The target is the IIA subunit of a glucose-subfamily PTS system from Kocuria: MSLQIRVPFAGRIMGLDEVPDPVFAQGMVGAGLALMPADDAATVEVVAPVAGTVLKAMPHAIALIAEDGTGILVHVGLDTVGLKGRGFEVLVEKKQAVQPGDPMLRVDAAVVREAGLSLCTPVVAMDTAPERLELEAAAGAHVEALGPLFALQPAP

The starting binder is an 88-residue minibinder: MSVSERLQRLLRFIKEFAKNPKLFAKYSDTLFFIIGLVTGDEKFMAKLKKYFDKVKKDILEGRENSEESLEDLIKYIEKYANEMEEKE

Predicted complex (target, then binder):
Amino acid sequence: MSLQIRVPFAGRIMGLDEVPDPVFAQGMVGAGLALMPADDAATVEVVAPVAGTVLKAMPHAIALIAEDGTGILVHVGLDTVGLKGRGFEVLVEKKQAVQPGDPMLRVDAAVVREAGLSLCTPVVAMDTAPERLELEAAAGAHVEALGPLFALQPAP
Amino acid sequence: MSVSERLQRLLRFIKEFAKNPKLFAKYSDTLFFIIGLVTGDEKFMAKLKKYFDKVKKDILEGRENSEESLEDLIKYIEKYANEMEEKE
């Protein structure tokens, strides 16, 4: 049975290979897509894209363990660790169970943009080959929270 | 994949990335974060942070020993990965 990963916030889809951070673009972490919030968004409300348990919660990034054991990383912005939490509100904690749509992070977009940083947000299935992904949103498309993002085929 | 296998895969990328020290320093915080997710080992990560901080400082300040500190970082990760392989 495939694992459905849902959109964590409204935005525009980018291919992971289009992300201007080679840690993500070169597949070091795994396979997935990226999201860009609307240019005029004041706040980005990041919700859980899948049912699971919080593995790690940092101001700029949440990692979940999904029911099939796959790690799902939502990494808000690029180089945003350098803000040291400024502009981010963490709404979950390690070991917390989540369902799709549960709030995880609240982001003040102005703080990130005023720092000169991108809000480009990789959403990645960790340690997962691209062949396991079935993309459900096309690069360039605008999507809403909880809409389909990609599905993962069962692990072999 | 085991922790050892995941780290050795990451090490291949890290070694190639380190051939450009300024790019390594630029993305070192992202790399450090990902290693933490893979290992889940707070003791290892606490020590690894000291290696990452020294490499980043050496590269960004143009110090002559930046290549040495980068090699020390890589060797430390390799040692950990090998130890995990032996336990697995």

The site on the target combines a helical stretch (P22, V23, F24, Q26), its flanking loops (P20, D21, M28, V29) and a patch of strands (K56, A61, A63, L73, H75, M126). Target H60, V81 and the acidic D127 also line it. The binder's N-terminus and first helix start out facing target D127, M28 and P22, while its second helix runs from the helical stretch across the strands.

All structures and binding effects here are model predictions, so experiments might show something different. Mutations are always in the binder, and each candidate is built on and compared with the running best, initially the starting binder.

## Candidate 1

Problem: Is predicted binding preserved, improved or reduced following M1R and R6K?

Solution: Preserved, and the running best stays. In the binder's N-terminal loop, R1 gains a salt bridge to target D127 that M1 could not make. In the first helix, K6 still touches that aspartate but loses the bridge R6 had. The gain and loss may simply cancel.

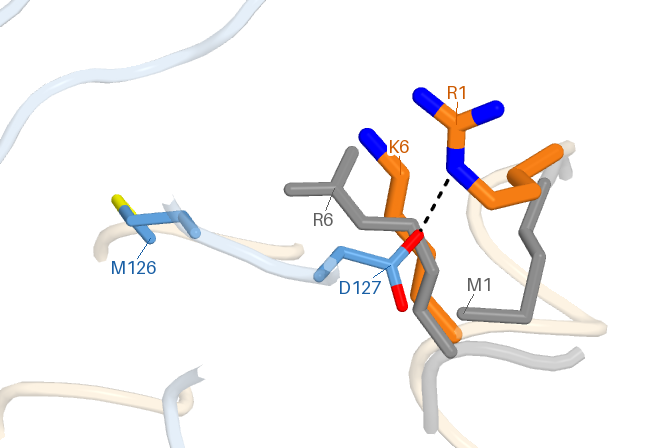
M1R and R6K beside target M126 and D127, with old side chains gray, new ones orange and target residues blue. Here and below, any dashes link polar atoms that lie close in one sampled model; the text counts only contacts that most of the models share.

## Candidate 2

Problem: Do R9Y and L37Q help or hurt predicted binding?

Solution: They hurt badly and are dropped. Binder R9 originally pairs with target D127 and hydrogen-bonds to the G27 backbone, while binder L37 rests on target K56, A63, L73 and M126. The mutant has no reliable placement, so its contacts are unknown. Removing the charge and putting an amide on a greasy patch could both contribute.

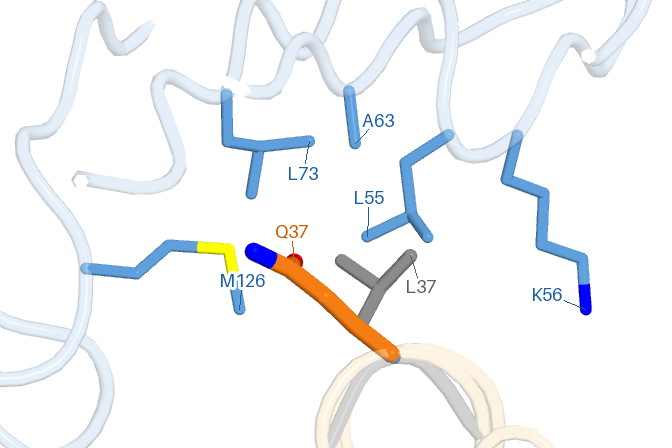
L37Q, overlaid on the earlier pose, near target K56, A63, L73 and M126.

## Candidate 3

Problem: If the binder carried R6G and F33N, would its predicted binding get stronger?

Solution: No, it would weaken sharply, so neither is kept. The model cannot place this candidate with confidence. Glycine removes binder R6's salt bridge to target D127 and may loosen the first helix. Asparagine, small and polar, seems a poor substitute for the second helix's F33 ring against target A61, L73 and H75.

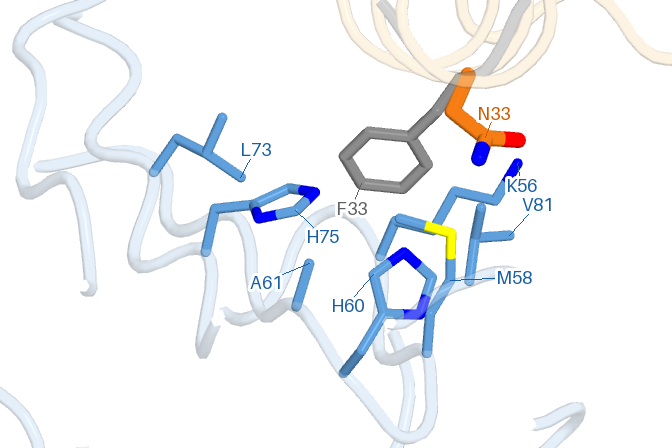
F33N near target A61, L73 and H75.

## Candidate 4

Problem: In the computational model, do F33E and L37W tighten or loosen the complex?

Solution: They loosen it and are discarded. Binder E33 trades the ring's packing for hydrogen bonds to target H60 and H75. The bulky W37 reaches target M58 and A61 but leaves M126. Binder R9 also loses its salt bridge, and Y27 its hydrogen bond to the target P20 backbone. The new polar bonds apparently cannot repay these losses.

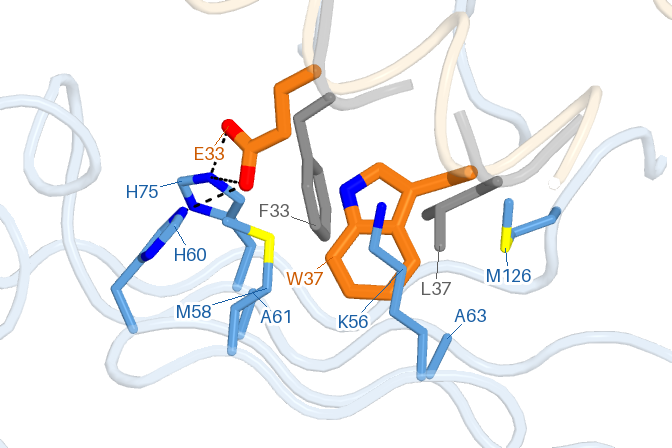
F33E and L37W among target M58, H60, A61, H75 and M126.

## Candidate 5

Problem: Going by the predictions, should M1S and S69D be avoided?

Solution: No, they boost predicted binding, and this becomes the running best. Where binder M1 only leaned on target D127, S1 hydrogen-bonds to it, a natural pairing of hydroxyl and carboxylate. Position 69, in the binder's fourth helix, has no lasting target contact before or after. The new bond is a plausible cause, but an indirect effect of S69D cannot be excluded.

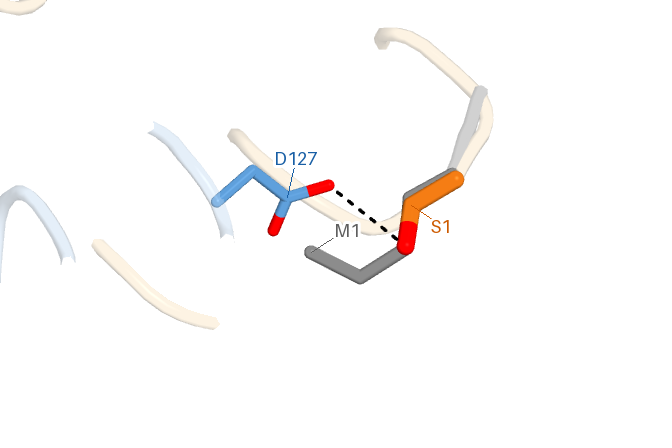
M1S beside target D127.

## Candidate 6

Problem: Is modelled binding preserved, improved or reduced following S1G and F33H?

Solution: Greatly reduced, so the running best stands. Binder G1 has only its backbone to bond with target D127 and G69. Binder H33 hydrogen-bonds to target H60 and H75 but leaves A61 and L73, probably a poor exchange. Target D127 also loses its salt bridge with binder R9 and now has the like-charged binder E5 nearby.

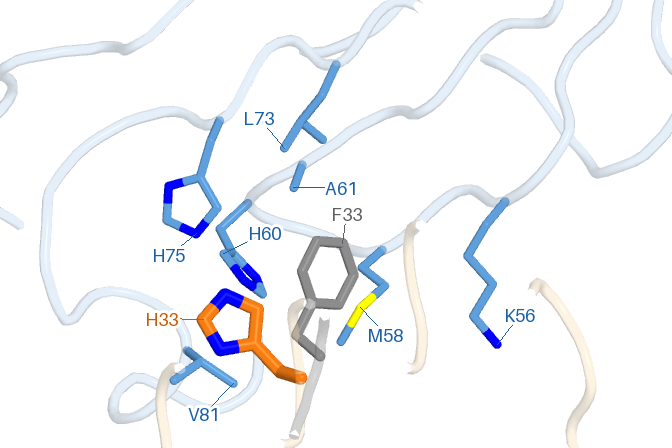
F33H among target H60, A61, L73, H75 and V81.

## Candidate 7

Problem: Do F17A and F33M help or hurt in the model?

Solution: Neither, and they are not adopted. Binder A17 gives up the ring's contacts with target P22, V23 and M28. The binder shifts, with the still hydrophobic M33 now on target L55, K56 and A63. Binder S1 loses its bond to target D127, but new salt bridges from binder K26 to target D21 and D79 may compensate.

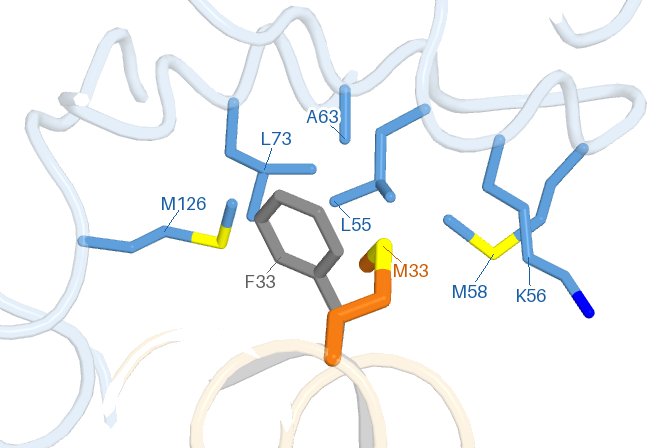
F33M near target L55, K56 and A63, with the old binder overlaid on the new pose.

## Candidate 8

Problem: If the binder carried S1I and F13Y, would its modelled binding get stronger?

Solution: No, it would weaken instead, and both are dropped. Binder I1 has no hydroxyl to offer target D127 and only grazes it. In the first helix, Y13 keeps the contact F13 had with target M28 but loses Q26. Either the missing hydrogen bond or the more polar ring could be responsible.

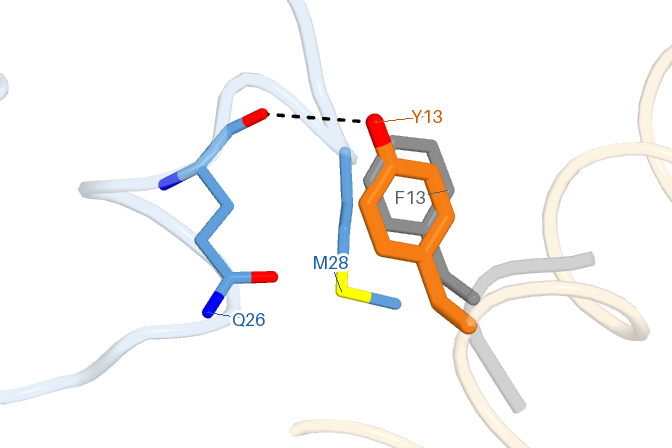
F13Y beside target Q26 and M28.

## Candidate 9

Problem: Do Y27F and T30R tighten or loosen the modelled complex?

Solution: They loosen it and are set aside. Binder F27 still lies on target D21 and P22 and adds V23, but loses the hydrogen bond to the P20 backbone. Binder R30 replaces threonine's hydrogen bond to target D21 with salt bridges to D21 and D79, while binder D29 leaves target V81. Arginine suits the nearby charges but may be too long for this snug spot on target V23 and F24.

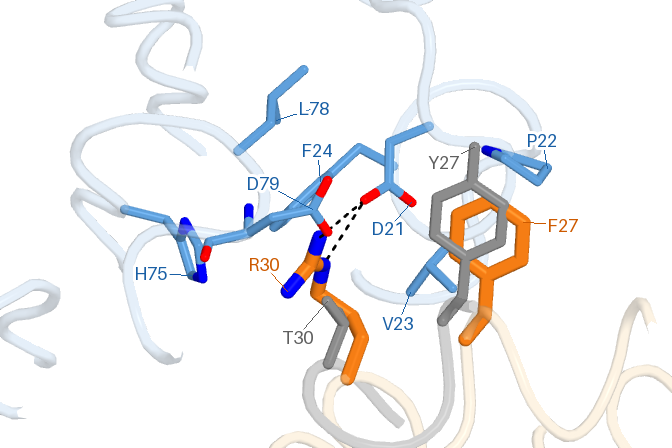
Y27F and T30R near target D21, P22, V23, F24 and D79.

## Candidate 10

Problem: According to the model, should F13I and L31I be avoided?

Solution: As a pair, yes: predicted binding drops, and neither is kept. Binder position 13 loses target Q26 and position 31 loses target V23, leaving both on M28 alone. Isoleucine is hydrophobic but branches close to the backbone, which may fit these helical positions poorly.

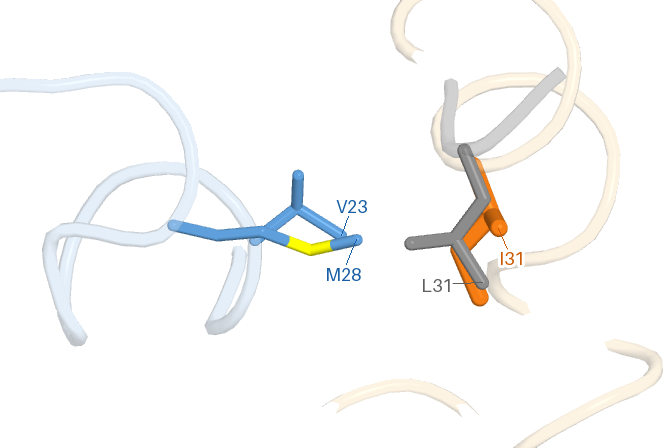
L31I beside target V23 and M28.

## Candidate 11

Problem: Is predicted binding preserved, improved or reduced following Y27L and L31F?

Solution: Reduced, leaving the running best in place. Binder L27 touches target P22 and V23 but loses tyrosine's contacts with P20 and D21. Binder F31 meets target V23 and M28 as leucine did, yet binder F17 loses both, suggesting that the added ring crowds it out.

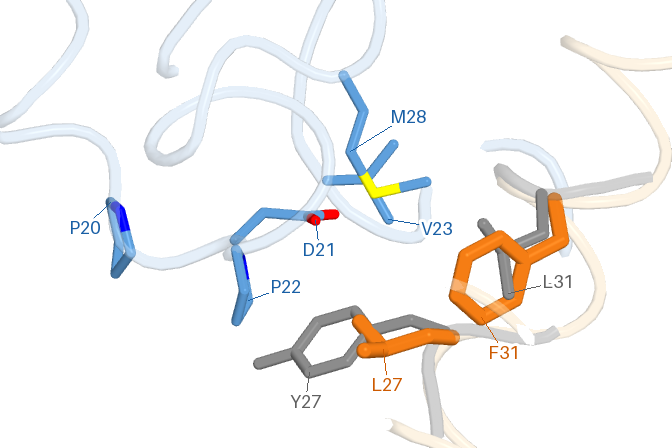
Y27L and L31F near target P20, D21, P22, V23 and M28.

## Candidate 12

Problem: Are Y27I and F33A predicted to help or hurt?

Solution: They hurt and are not carried forward. Binder I27 reaches only target V23, and A33 merely brushes target M58 where the ring covered A61, L73 and H75. Binder T30 also loses its bond to target D21. A new contact between binder L23 and target P22 seems too little to replace two aromatic rings.

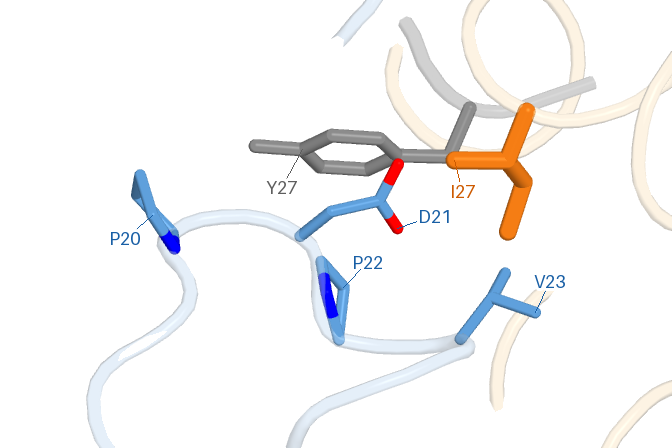
Y27I near target P20, D21, P22 and V23.

## Candidate 13

Problem: If the binder carried R9K and L37F, would its computed binding get stronger?

Solution: No, it would weaken greatly, so both are discarded. Binder K9 preserves the salt bridge to target D127. Binder F37 keeps target M126 but exchanges K56 and L73 for L55 and A63. The rigid ring may fit less well than leucine, though these modest changes hardly explain so large a drop.

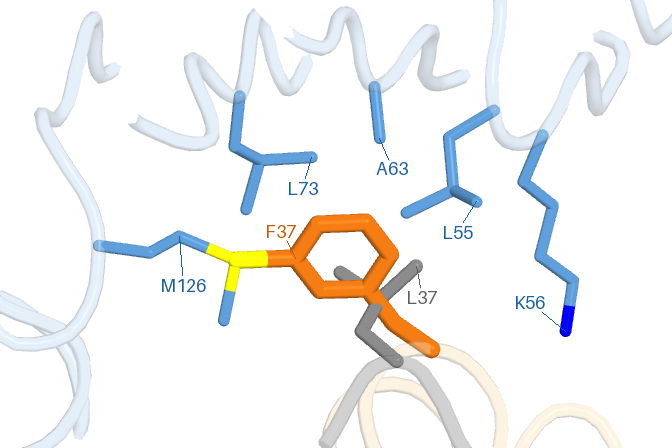
L37F among target L55, K56, A63, L73 and M126.

## Candidate 14

Problem: In the computational model, do R9H and T30L tighten or loosen the complex?

Solution: They loosen it severely and are dropped. Binder H9, shorter and mostly uncharged, loses the bridge to target D127 and only skims G27. The binder shifts, and L30 sits on target L73, away from D21, V23 and F24. Binder S1, R6 and L10 lose contacts too, which probably outweighs a new salt bridge from binder K26 to target D79.

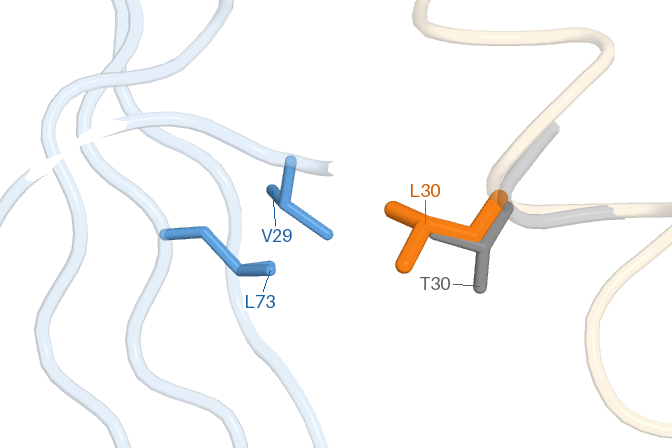
T30L near target V29 and L73, with the old binder overlaid on the new pose.

## Candidate 15

Problem: On the predictions, should T30F and L37I be avoided?

Solution: Together, yes: predicted binding falls steeply, and the running best stays. No dependable pose emerges, so explanations are tentative. Phenylalanine cannot make binder T30's hydrogen bond to target D21 and may be too large beside V23 and F24. Isoleucine may not reproduce leucine's fit on target K56, L73 and M126.

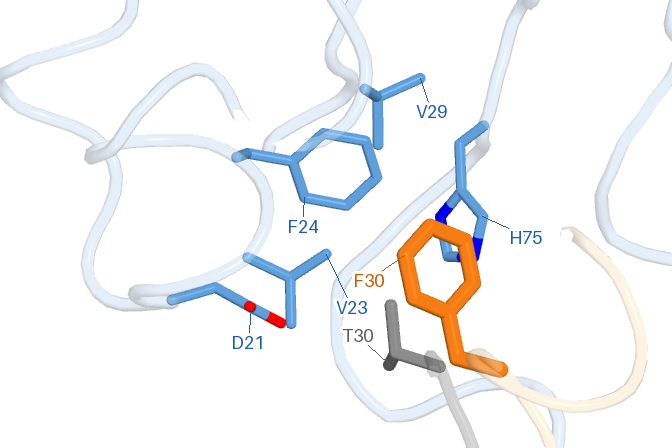
T30F near target D21, V23 and F24.

## Candidate 16

Problem: Is computed binding preserved, improved or reduced following F13Y and L37F?

Solution: Reduced, so neither is adopted. Binder Y13 stays on target M28 and swaps packing against Q26 for a hydrogen bond to its backbone. Binder F37 retains all of leucine's partners and adds target A63. These contacts do not explain the decline, although each mutation has already appeared in another unfavorable pair.

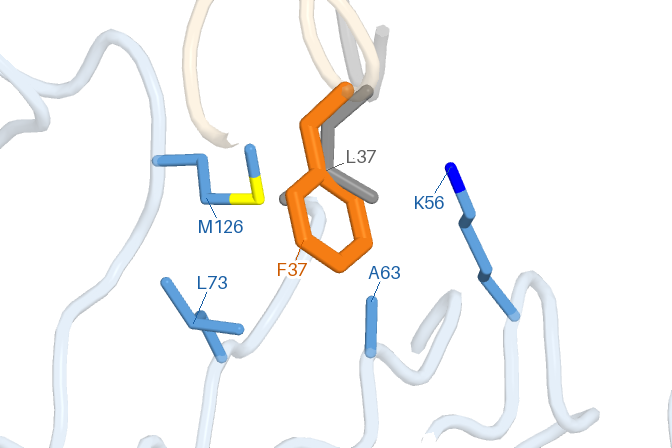
L37F among target K56, A63, L73 and M126.

## Candidate 17

Problem: Do F13L and F17W help or hurt modelled binding?

Solution: They help, giving a new running best. Binder L13 keeps target M28 and trades Q26 for the nonpolar V23. Binder W17 rests on target P22 alone, giving up V23 and M28. Elsewhere, binder S1 adds a backbone hydrogen bond to target D127, T30 packs against target D21, and L31 leaves target M28. The smaller leucine and larger tryptophan may fit well together, but their effects cannot be separated.

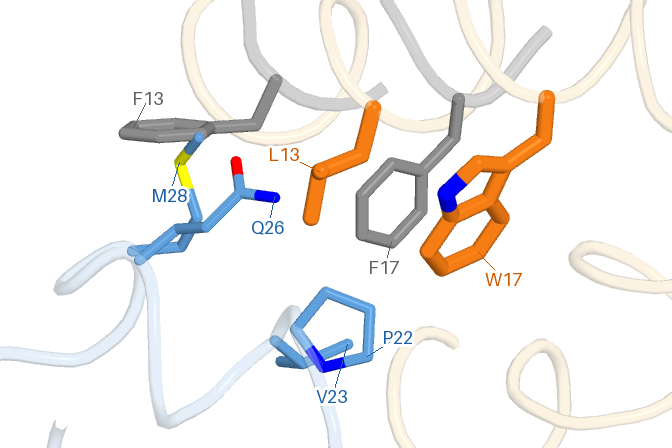
F13L and F17W near target P22, V23, Q26 and M28.

## Candidate 18

Problem: If the binder carried K22M and L31A, would its predicted binding get stronger?

Solution: Yes, it would, and this becomes the running best. Binder position 22, in the second helix, makes no sustained target contact as lysine or methionine. Binder A31 only grazes target V23, which leucine packed against. The contacts offer no direct explanation, though alanine favors helices and may leave its neighbors room to settle.

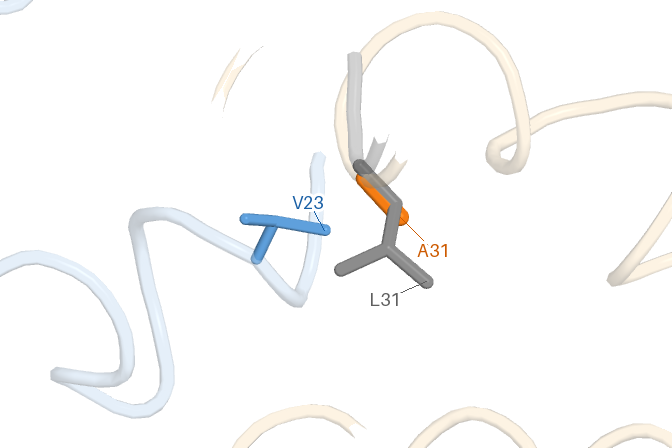
L31A beside target V23.

## What the target wants

The best design overall is candidate 18, carrying M1S, F13L, F17W, K22M, L31A and S69D. It has a confidently modelled interface and is predicted to bind far better than the starting binder.

Its sequence is: SSVSERLQRLLRLIKEWAKNPMLFAKYSDTAFFIIGLVTGDEKFMAKLKKYFDKVKKDILEGRENSEEDLEDLIKYIEKYANEMEEKE

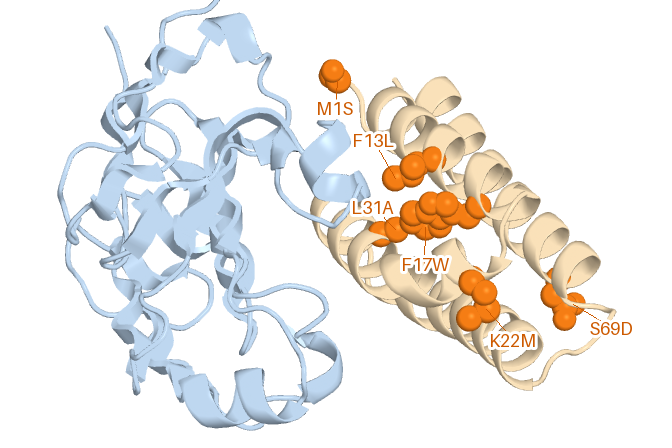
The final complex, with the target pale blue, the binder pale orange and side chains that differ from the start as orange spheres.

Because mutations come in pairs, preferences at single positions are inferences. Around target D127, the predictions favor polar and positive partners: a hydrogen-bonding serine at binder position 1 and arginine at 9, with R6 alongside. Over target P22, V23 and M28, they favor hydrophobic cover from binder L10, L13 and W17, with room for a small alanine at 31.

Along the binder's second helix, they favor Y27 against target D21 and P22, and a compact T30 that bonds to D21 while touching V23 and F24. Binder D29 and I34 rest on target V81 and V29, respectively. Toward the strands, the preference is for hydrophobic side chains: binder F33 on target H60, A61, L73 and H75, and binder L37 on target K56, L73 and M126. Methionine at 33 is tolerated alongside F17A, in a shifted pose.

The predictions argue against polar or tiny residues at binder position 33, larger ones at 30, tyrosine or isoleucine at 13, and the replacements tried for R9, Y27 and L37. Extra hydrogen bonds or salt bridges are best not pursued at the cost of well-fitted hydrophobic packing.